# Side-chain changes in a nanobody against an ascorbate-specific EIIA protein

A methionine in a helical stretch of the target, the bacterial ascorbate-specific PTS system EIIA component, lay where two loops of the starting nanobody met. All structures and binding outcomes here were computed, and none was tested experimentally.

Target sequence: MLLQDILDNHLTSYHTSFSTWQEAIQGCGETLIQEGFIDERYVEAIIQCVTEYGPYIVLVKDVAMPHSTLGAEGVYKTGIGFMKVETPVVFDEHDREKDARLFFTLAAVNSDQHLENMMQLSELLMNEEIVRDLLEVQNDDDLRKVIEKYN

Starting nanobody: QVQLVESGGGLVQAGGSLRLSCAASGRTLVLKAMGWFRQAPGKEREFVAAITSRGGSTYYADSVKGRFTISRDNAKNTVYLQMNSLKPEDTAVYYCAASLLTSPLTPPQFYDYWGQGTQVTVSS

Computed backbone of the complex, before any changes:
């Protein structure tokens, strides 16, 4: 299960707020860098892509999937990170439907694995009940309860 | 996986019409948008039209506005491109594409799935 893999790989983080969306993207990359999945170049590429194209990473209200369209530079292992933020991160003051509190950072060493990560996450996020429950998660124990409920 | 299969291309006289179809199969419920791109010999692939899955919003390149219409049959998972008042400069391979994202819709790097393409040739 995608959520169990995130937990087993130590790729979770929890925050109260960020001052800017750029800092939120840096935050969502921290565990992936710490665990050897990516380096800072990948985080900078994500920020560059969002700066250029807008918040394409927000798939549904409250949920972002940080990823780069510039390839896999700075990616060493394929995986997904999870970050919860209590205060919504604002990407566009003129489009608050792009606010996000859940961040699933996608890292993949190649295009096929990237597409599989996107597909798996897209399917998970179609379940509005799971998204609602994830928005209440504040720590790994809460995340385990969500995993057990939907297993 | 998602598979996209185009059909309906061919040879047509200037001023004529063609209707392209793109049938999507596989894990299609996650698709947020489908669209059409085209590529003429020696040119880069360019955006033609797109339609979103939710709400059915449509988008067109300036060069085709008023002449082309994109539509969708949700029951068949099929997207159509009605091309009217065709010009020789519309000659290209037309590619169907699908995205897991709702925006942006014009850059090709934001489309995750692509068909093999169908040739449209408009003779003068």
């Amino acid at each position: 299960m995608l959520l169990q893999d995130i937990l087993d790989n130590h790729l979770t983080s929890y925050h109260t707020s960020f001052s800017t969306w750029q800092e939120a993207i840096q935050g969502c990359g921290e565990t992936l860098i710490q665990e050897g999945f990516i380096d800072e170049r990948y985080v900078e590429a994500i920020i560059q892509c969002v700066t250029e194209y807008g918040p394409y990473i927000v798939l549904v209200k409250d949920v972002a999937m940080p990823h780069s369209t510039l390839g896999a530079e700075g990616v060493y292992k394929t995986g997904i990170g999870f970050m919860k933020v209590e205060t919504p991160v604002v990407f566009d003051e003129h489009d608050r439907e792009k606010d996000a509190r859940l961040f699933f950072t996608l890292a993949a060493v190649n295009s096929d694995q990237h597409l599989e990560n996107m597909m798996q996450l897209s399917e998970l996020l179609m379940n509005e009940e799971i998204v609602r429950d994830l928005l209440e998660v504040q720590n790994d124990d809460d995340l385990r309860k969500v995993i057990e409920k939907y297993n | 996986q998602v598979q996209l299969v185009e059909s309906g291309g061919g040879l047509v006289q200037a001023g004529g019409s063609l209707r392209l179809s793109c049938a999507a199969s596989g894990r299609t419920l996650v698709l947020k948008a489908m669209g059409w791109f085209r590529q003429a010999p020696g040119k880069e692939r360019e955006f033609v039209a797109a339609i979103t899955s939710r709400g059915g919003s449509t988008y067109y390149a300036d060069s085709v506005k008023g002449r082309f219409t994109i539509s969708r049959d949700n029951a068949k998972n099929t997207v159509y491109l009605q091309m009217n008042s065709l010009k020789p400069e519309d000659t290209a391979v037309y590619y169907c594409a699908a995205s897991l994202l709702t925006s942006p819709l014009t850059p090709p790097q934001f489309y995750d799935y692509w068909g093999q393409g169908t040739q449209v040739t408009v003779s003068s």

Numbering is sequential along each chain, with no antibody scheme applied. The methionine, target M119, was touched by binder R27 and V30 in CDR1 and Y113 in CDR3. CDR3 also reached target Y53, Y56 and T69. Every change was made in the binder and judged against the baseline, the best design up to that point.

## V30D and S103I

Binder V30 packed against target M119, S122, E123 and M126, while S103 in CDR3 grazed Y56 and K98. For this variant, predicted binding strength shrank sharply. No reliable pose emerged. A carboxylate between methionines and beside E123 was probably unfavorable, although S103I may have contributed.

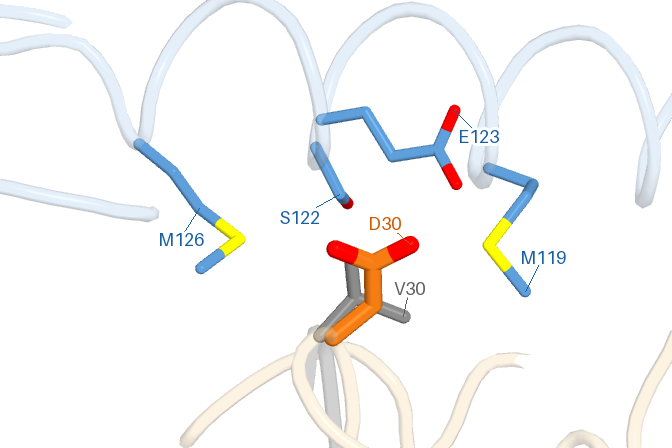
V30D overlaid on the earlier pose near M119, S122, E123 and M126, with the old side chain gray, the new one orange and target residues blue. Each close-up shows one of several predicted models, with close polar atoms joined by dashes; the text counts only contacts that most of the models share.

## L29A and T102S

In CDR1, L29 rested on target M126, and in CDR3, T102 brushed K98. With both shortened, modelled affinity climbed, and this design became the baseline. A29 still reached M126, while S102 had no stable contact. Binder K32 gained a hydrogen bond to the target's L59 backbone and L100 reached M119, though P104 left Y53. Smaller side chains may have let the loops settle differently.

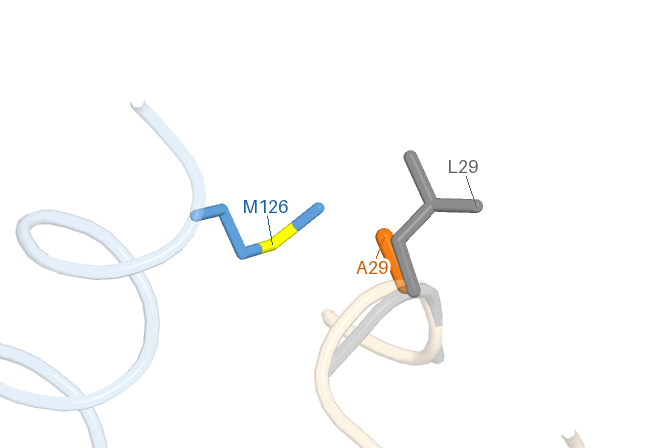
L29A beside target M126.

## V30P and T106D

V30 lay on the target's M119–M126 stretch, whereas T106 in CDR3 had no lasting contact. Predicted affinity was greatly diminished relative to the baseline. The complex could not be modelled confidently, so contacts offered no explanation.

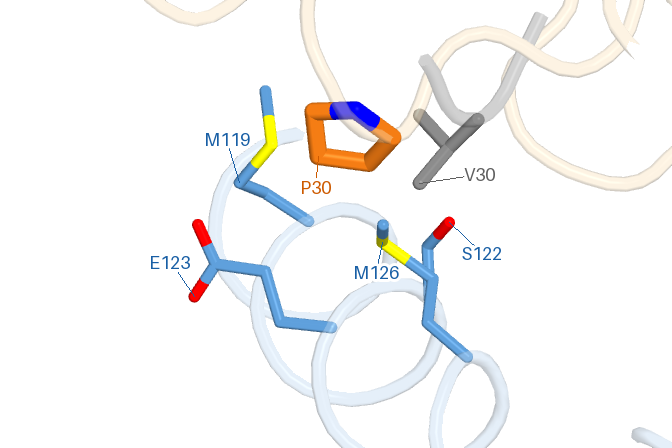
V30P with target M119, S122, E123 and M126.

## L101A and Q109Y

Within CDR3, L101 lightly touched target Y56, L59, M65 and H67, and Q109 hydrogen-bonded to Y53. Computed binding for this pair weakened severely. No dependable pose was found. Loss of the leucine's hydrophobic bulk or of the glutamine's amide could have been responsible.

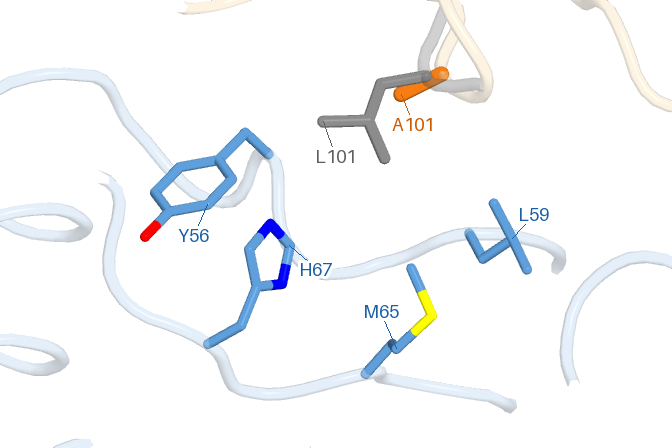
L101A overlaid on the earlier pose near target Y56, L59, M65 and H67.

## L101G and Y113L

L101 skimmed the target loops around L59, and Y113 packed against L115 and M119. Where these changes were made, predicted affinity fell steeply. G101 only grazed L59, and L113 only L115. Binder V2, R27 and Q109 gained packing, but V30 lost E123 and M126, and K32 lost its hydrogen bond. Removing bulk from CDR3 apparently disturbed CDR1 as well.

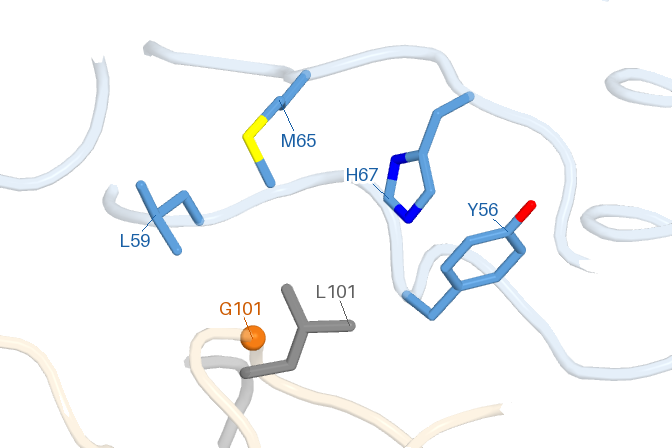
L101G with target Y56, L59, M65 and H67.

## V30Y and Q109M

V30 sat against target M119, S122, E123 and M126, and Q109 hydrogen-bonded to Y53. This design's expected affinity was far below the baseline's. Y30 no longer touched S122, and M109 packed on Y53 and T69 without the hydrogen bond. The K32 bond and Y113's contact with M119 also disappeared. Tyrosine may have been too large, or methionine a poor substitute for an amide.

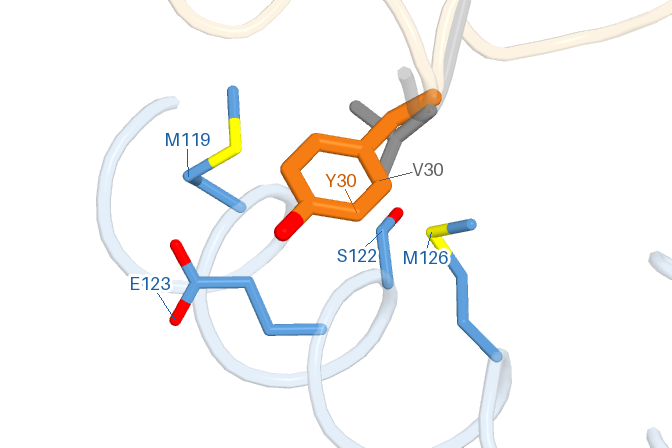
V30Y with target M119, S122, E123 and M126.

## V30P and P104V

V30 contacted the M119–M126 stretch, and P104 in CDR3 brushed target Y56. For this variant, predicted binding strength dropped sharply. P30 kept the valine's partners, while V104 had no steady contact. So small a contact loss explained little, though removing a proline may have loosened CDR3.

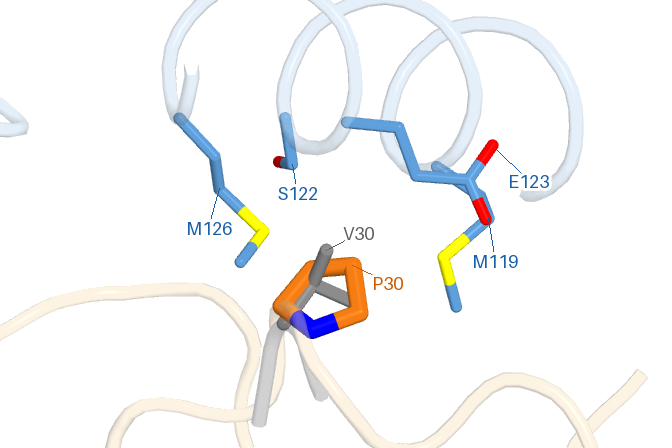
V30P against target M119, S122, E123 and M126.

## F110K

The ring of F110 in CDR3 packed against target Y53, Y56 and T69. With lysine there, modelled affinity plunged. No credible pose remained. This lone change suggested that the tyrosine patch needed a nonpolar ring, which a flexible, charged chain could not replace.

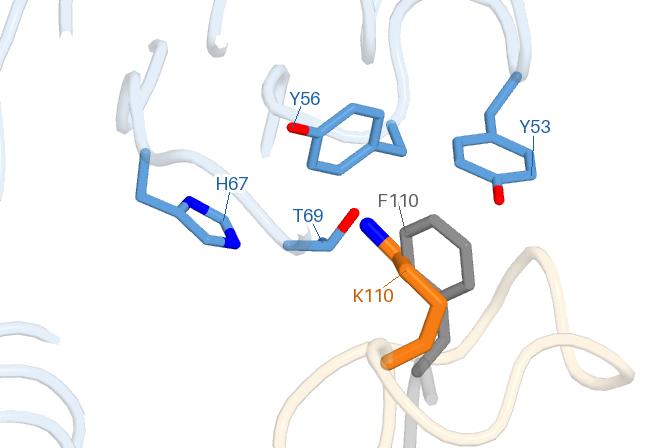
F110K with target Y53, Y56, H67 and T69.

## K32N and P104V

K32 in CDR1 hydrogen-bonded to the target's L59 backbone, and P104 lightly touched Y56. Predicted affinity was lower than the baseline's. N32 merely packed on L59, and V104 packed on Y56, while V30 lost M126 and Y113 lost M119. Asparagine was perhaps too short to make the bond, but P104V remained a suspect.

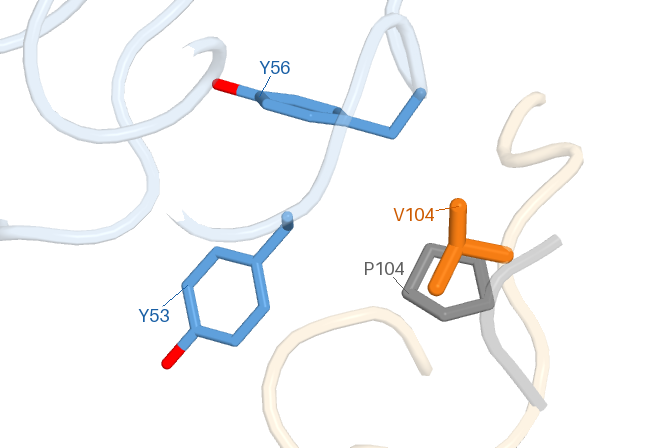
P104V with target Y53 and Y56.

## P107K and D112H

In CDR3, P107 lay against target Y53 and D112 against L115. Computed binding for this pair grew stronger, and both changes entered the baseline. K107 made no steady contact, whereas H112 packed on both L115 and M118. A largely neutral ring plausibly suited this hydrophobic surface better than a carboxylate, although neither change was tested alone.

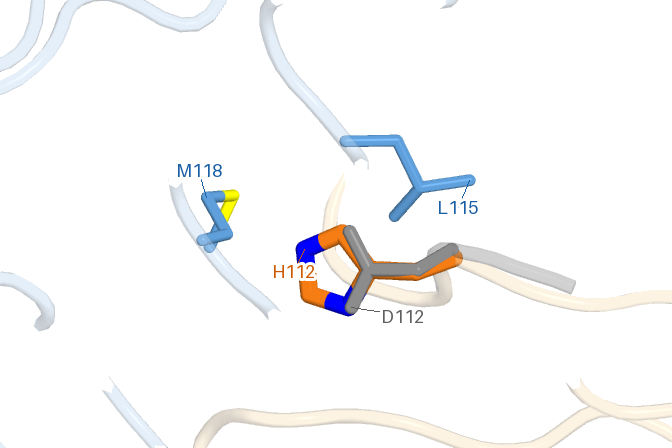
D112H with target L115 and M118.

## V30P

V30 still packed against target M119, S122, E123 and M126. Where proline alone was introduced, predicted affinity climbed, and the change was carried forward. The contacts were unchanged, so the benefit may have come from a stiffer CDR1. The earlier losses with V30P now pointed toward T106D and P104V, though the baseline had since changed.

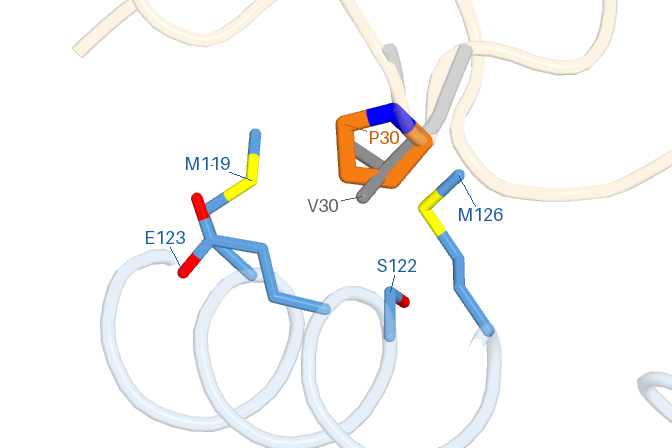
V30P beside target M119, S122, E123 and M126.

## P30V and P104V

P30 rested on the M119–M126 stretch, and P104 on target Y56. Modelled affinity diminished relative to the baseline. V30 kept the same partners, V104 shifted to Y53, and binder S103 took up Y56. Reversing V30P could account for the loss, although every design containing P104V had fared worse.

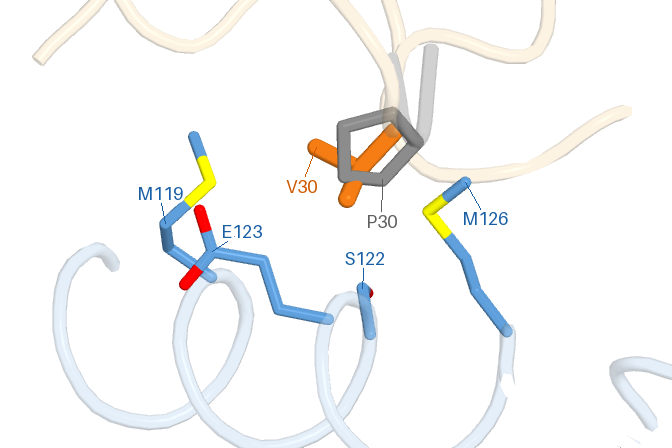
P30V with target M119, S122, E123 and M126.

## L100Y and L101F

In CDR3, L100 packed on target M118 and M119, and L101 on H67. For the doubly aromatic variant, predicted binding strength shrank. Y100 added S122, and F101 spread over Y56 through L59, M65, H67 and M118. However, R27 lost its salt bridge to E116, P30 lost M119, and K32 lost its hydrogen bond. The larger rings seemingly gained contact at the expense of CDR1.

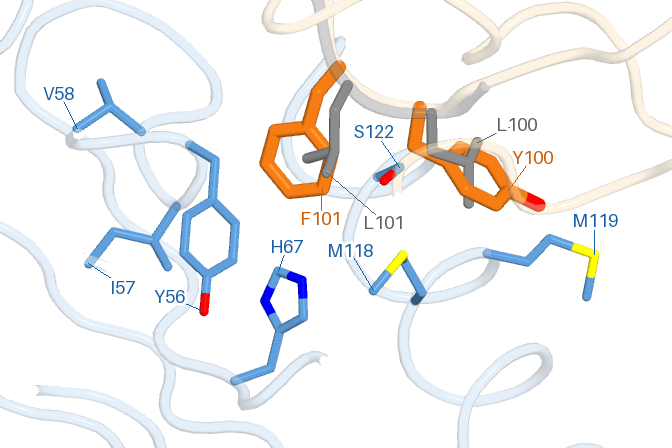
L100Y and L101F with target Y56, I57, V58, H67, M118, M119 and S122.

## R27H

R27 formed salt bridges with target E116 and E123 and packed on M119. With histidine in its place, expected affinity slipped. H27 kept M119 and hydrogen-bonded to E123, but neither salt bridge survived. Arginine's reach and positive charge probably suited the glutamates better.

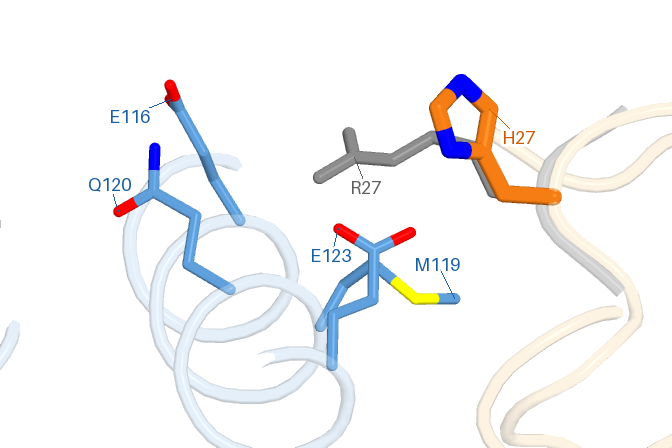
R27H with target E116, M119, Q120 and E123.

## Q109R and H112D

Q109 hydrogen-bonded to target Y53 and packed on T69, while H112 covered L115 and M118. Predicted affinity ended far below the baseline's. R109 hydrogen-bonded to both Y53 and T69, but D112 lost M118. The K32 bond and L101's contact with H67 also vanished. The returning carboxylate was a plausible cause, as was the bulkier arginine.

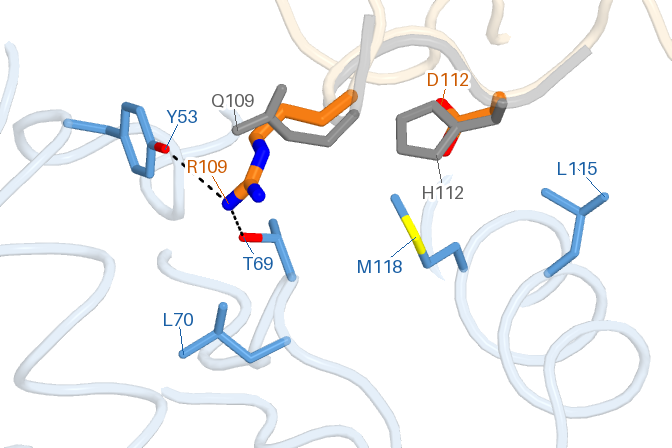
Q109R and H112D with target Y53, T69, L70, L115 and M118.

## P30S and H112Y

P30 packed along the M119–M126 stretch, and H112 against target L115 and M118. Computed binding for this pair weakened greatly. S30 kept S122 and hydrogen-bonded to the E123 backbone but left both methionines. Y112 retained its packing and bonded to H67, while L101 lost H67 and Y113 lost L115. New hydrogen bonds apparently did not compensate for lost nonpolar packing.

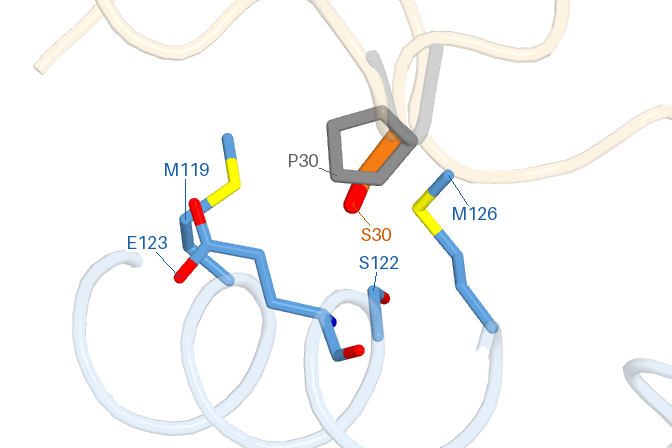
P30S with target M119, S122, E123 and M126.

## F110W and Y113I

F110 lay against target Y53, Y56 and T69, and Y113 against L115 and M119. Where both were replaced, predicted affinity fell steeply. No trustworthy pose was obtained. Tryptophan may have crowded the tyrosine patch, or isoleucine may have covered too little of the helix.

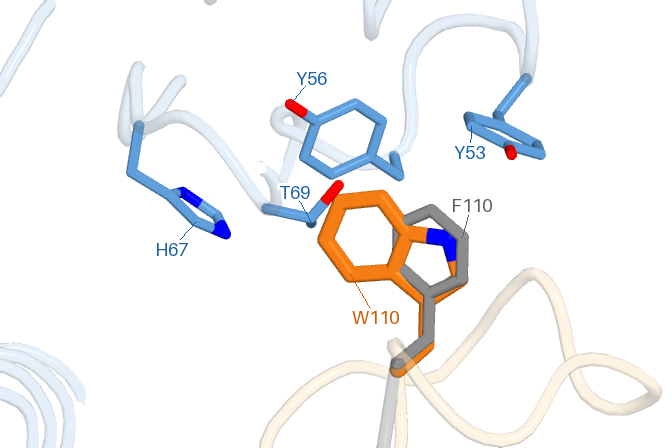
F110W overlaid on the earlier pose near target Y53, Y56, H67 and T69.

## The best design

The best design combined L29A, V30P, T102S, P107K and D112H. Its interface was modelled confidently, and it was predicted to bind far better than the starting nanobody.

Final sequence: QVQLVESGGGLVQAGGSLRLSCAASGRTAPLKAMGWFRQAPGKEREFVAAITSRGGSTYYADSVKGRFTISRDNAKNTVYLQMNSLKPEDTAVYYCAASLLSSPLTKPQFYHYWGQGTQVTVSS

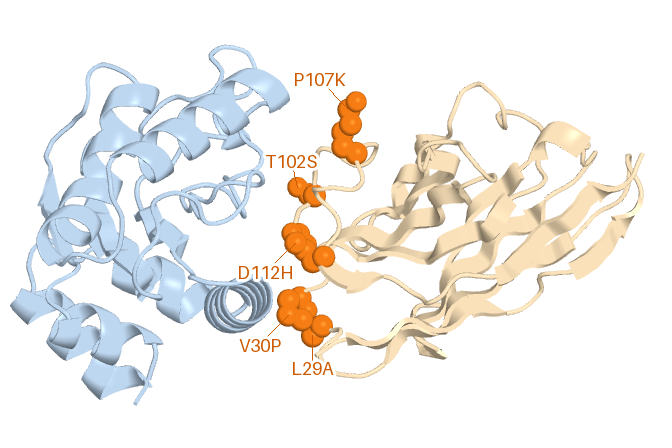
The final complex, with the target pale blue, the binder pale orange and side chains differing from the start as orange spheres.

## What the predictions favored

Along the target's L115–M126 stretch, the predictions favored close nonpolar packing from binder A29, P30, L100, H112 and Y113, with R27 bridging E116 and E123. Position 30 did best with compact, rigid proline, and designs with aspartate, serine or tyrosine there fared badly. On the neighboring surface, they favored F110 against target Y53, Y56 and T69, the Q109 amide bonding to Y53, and K32 reaching the L59 backbone. L101 and P104 were best retained.

The predictions argued against charge at 110, loss of arginine at 27, aliphatic replacements at 113, and paired aromatics at 100 and 101. Added contacts were no guarantee of improvement when existing ones were lost. Only the preferences at 27, 30 and 110 rested on single changes, so the others remain less certain.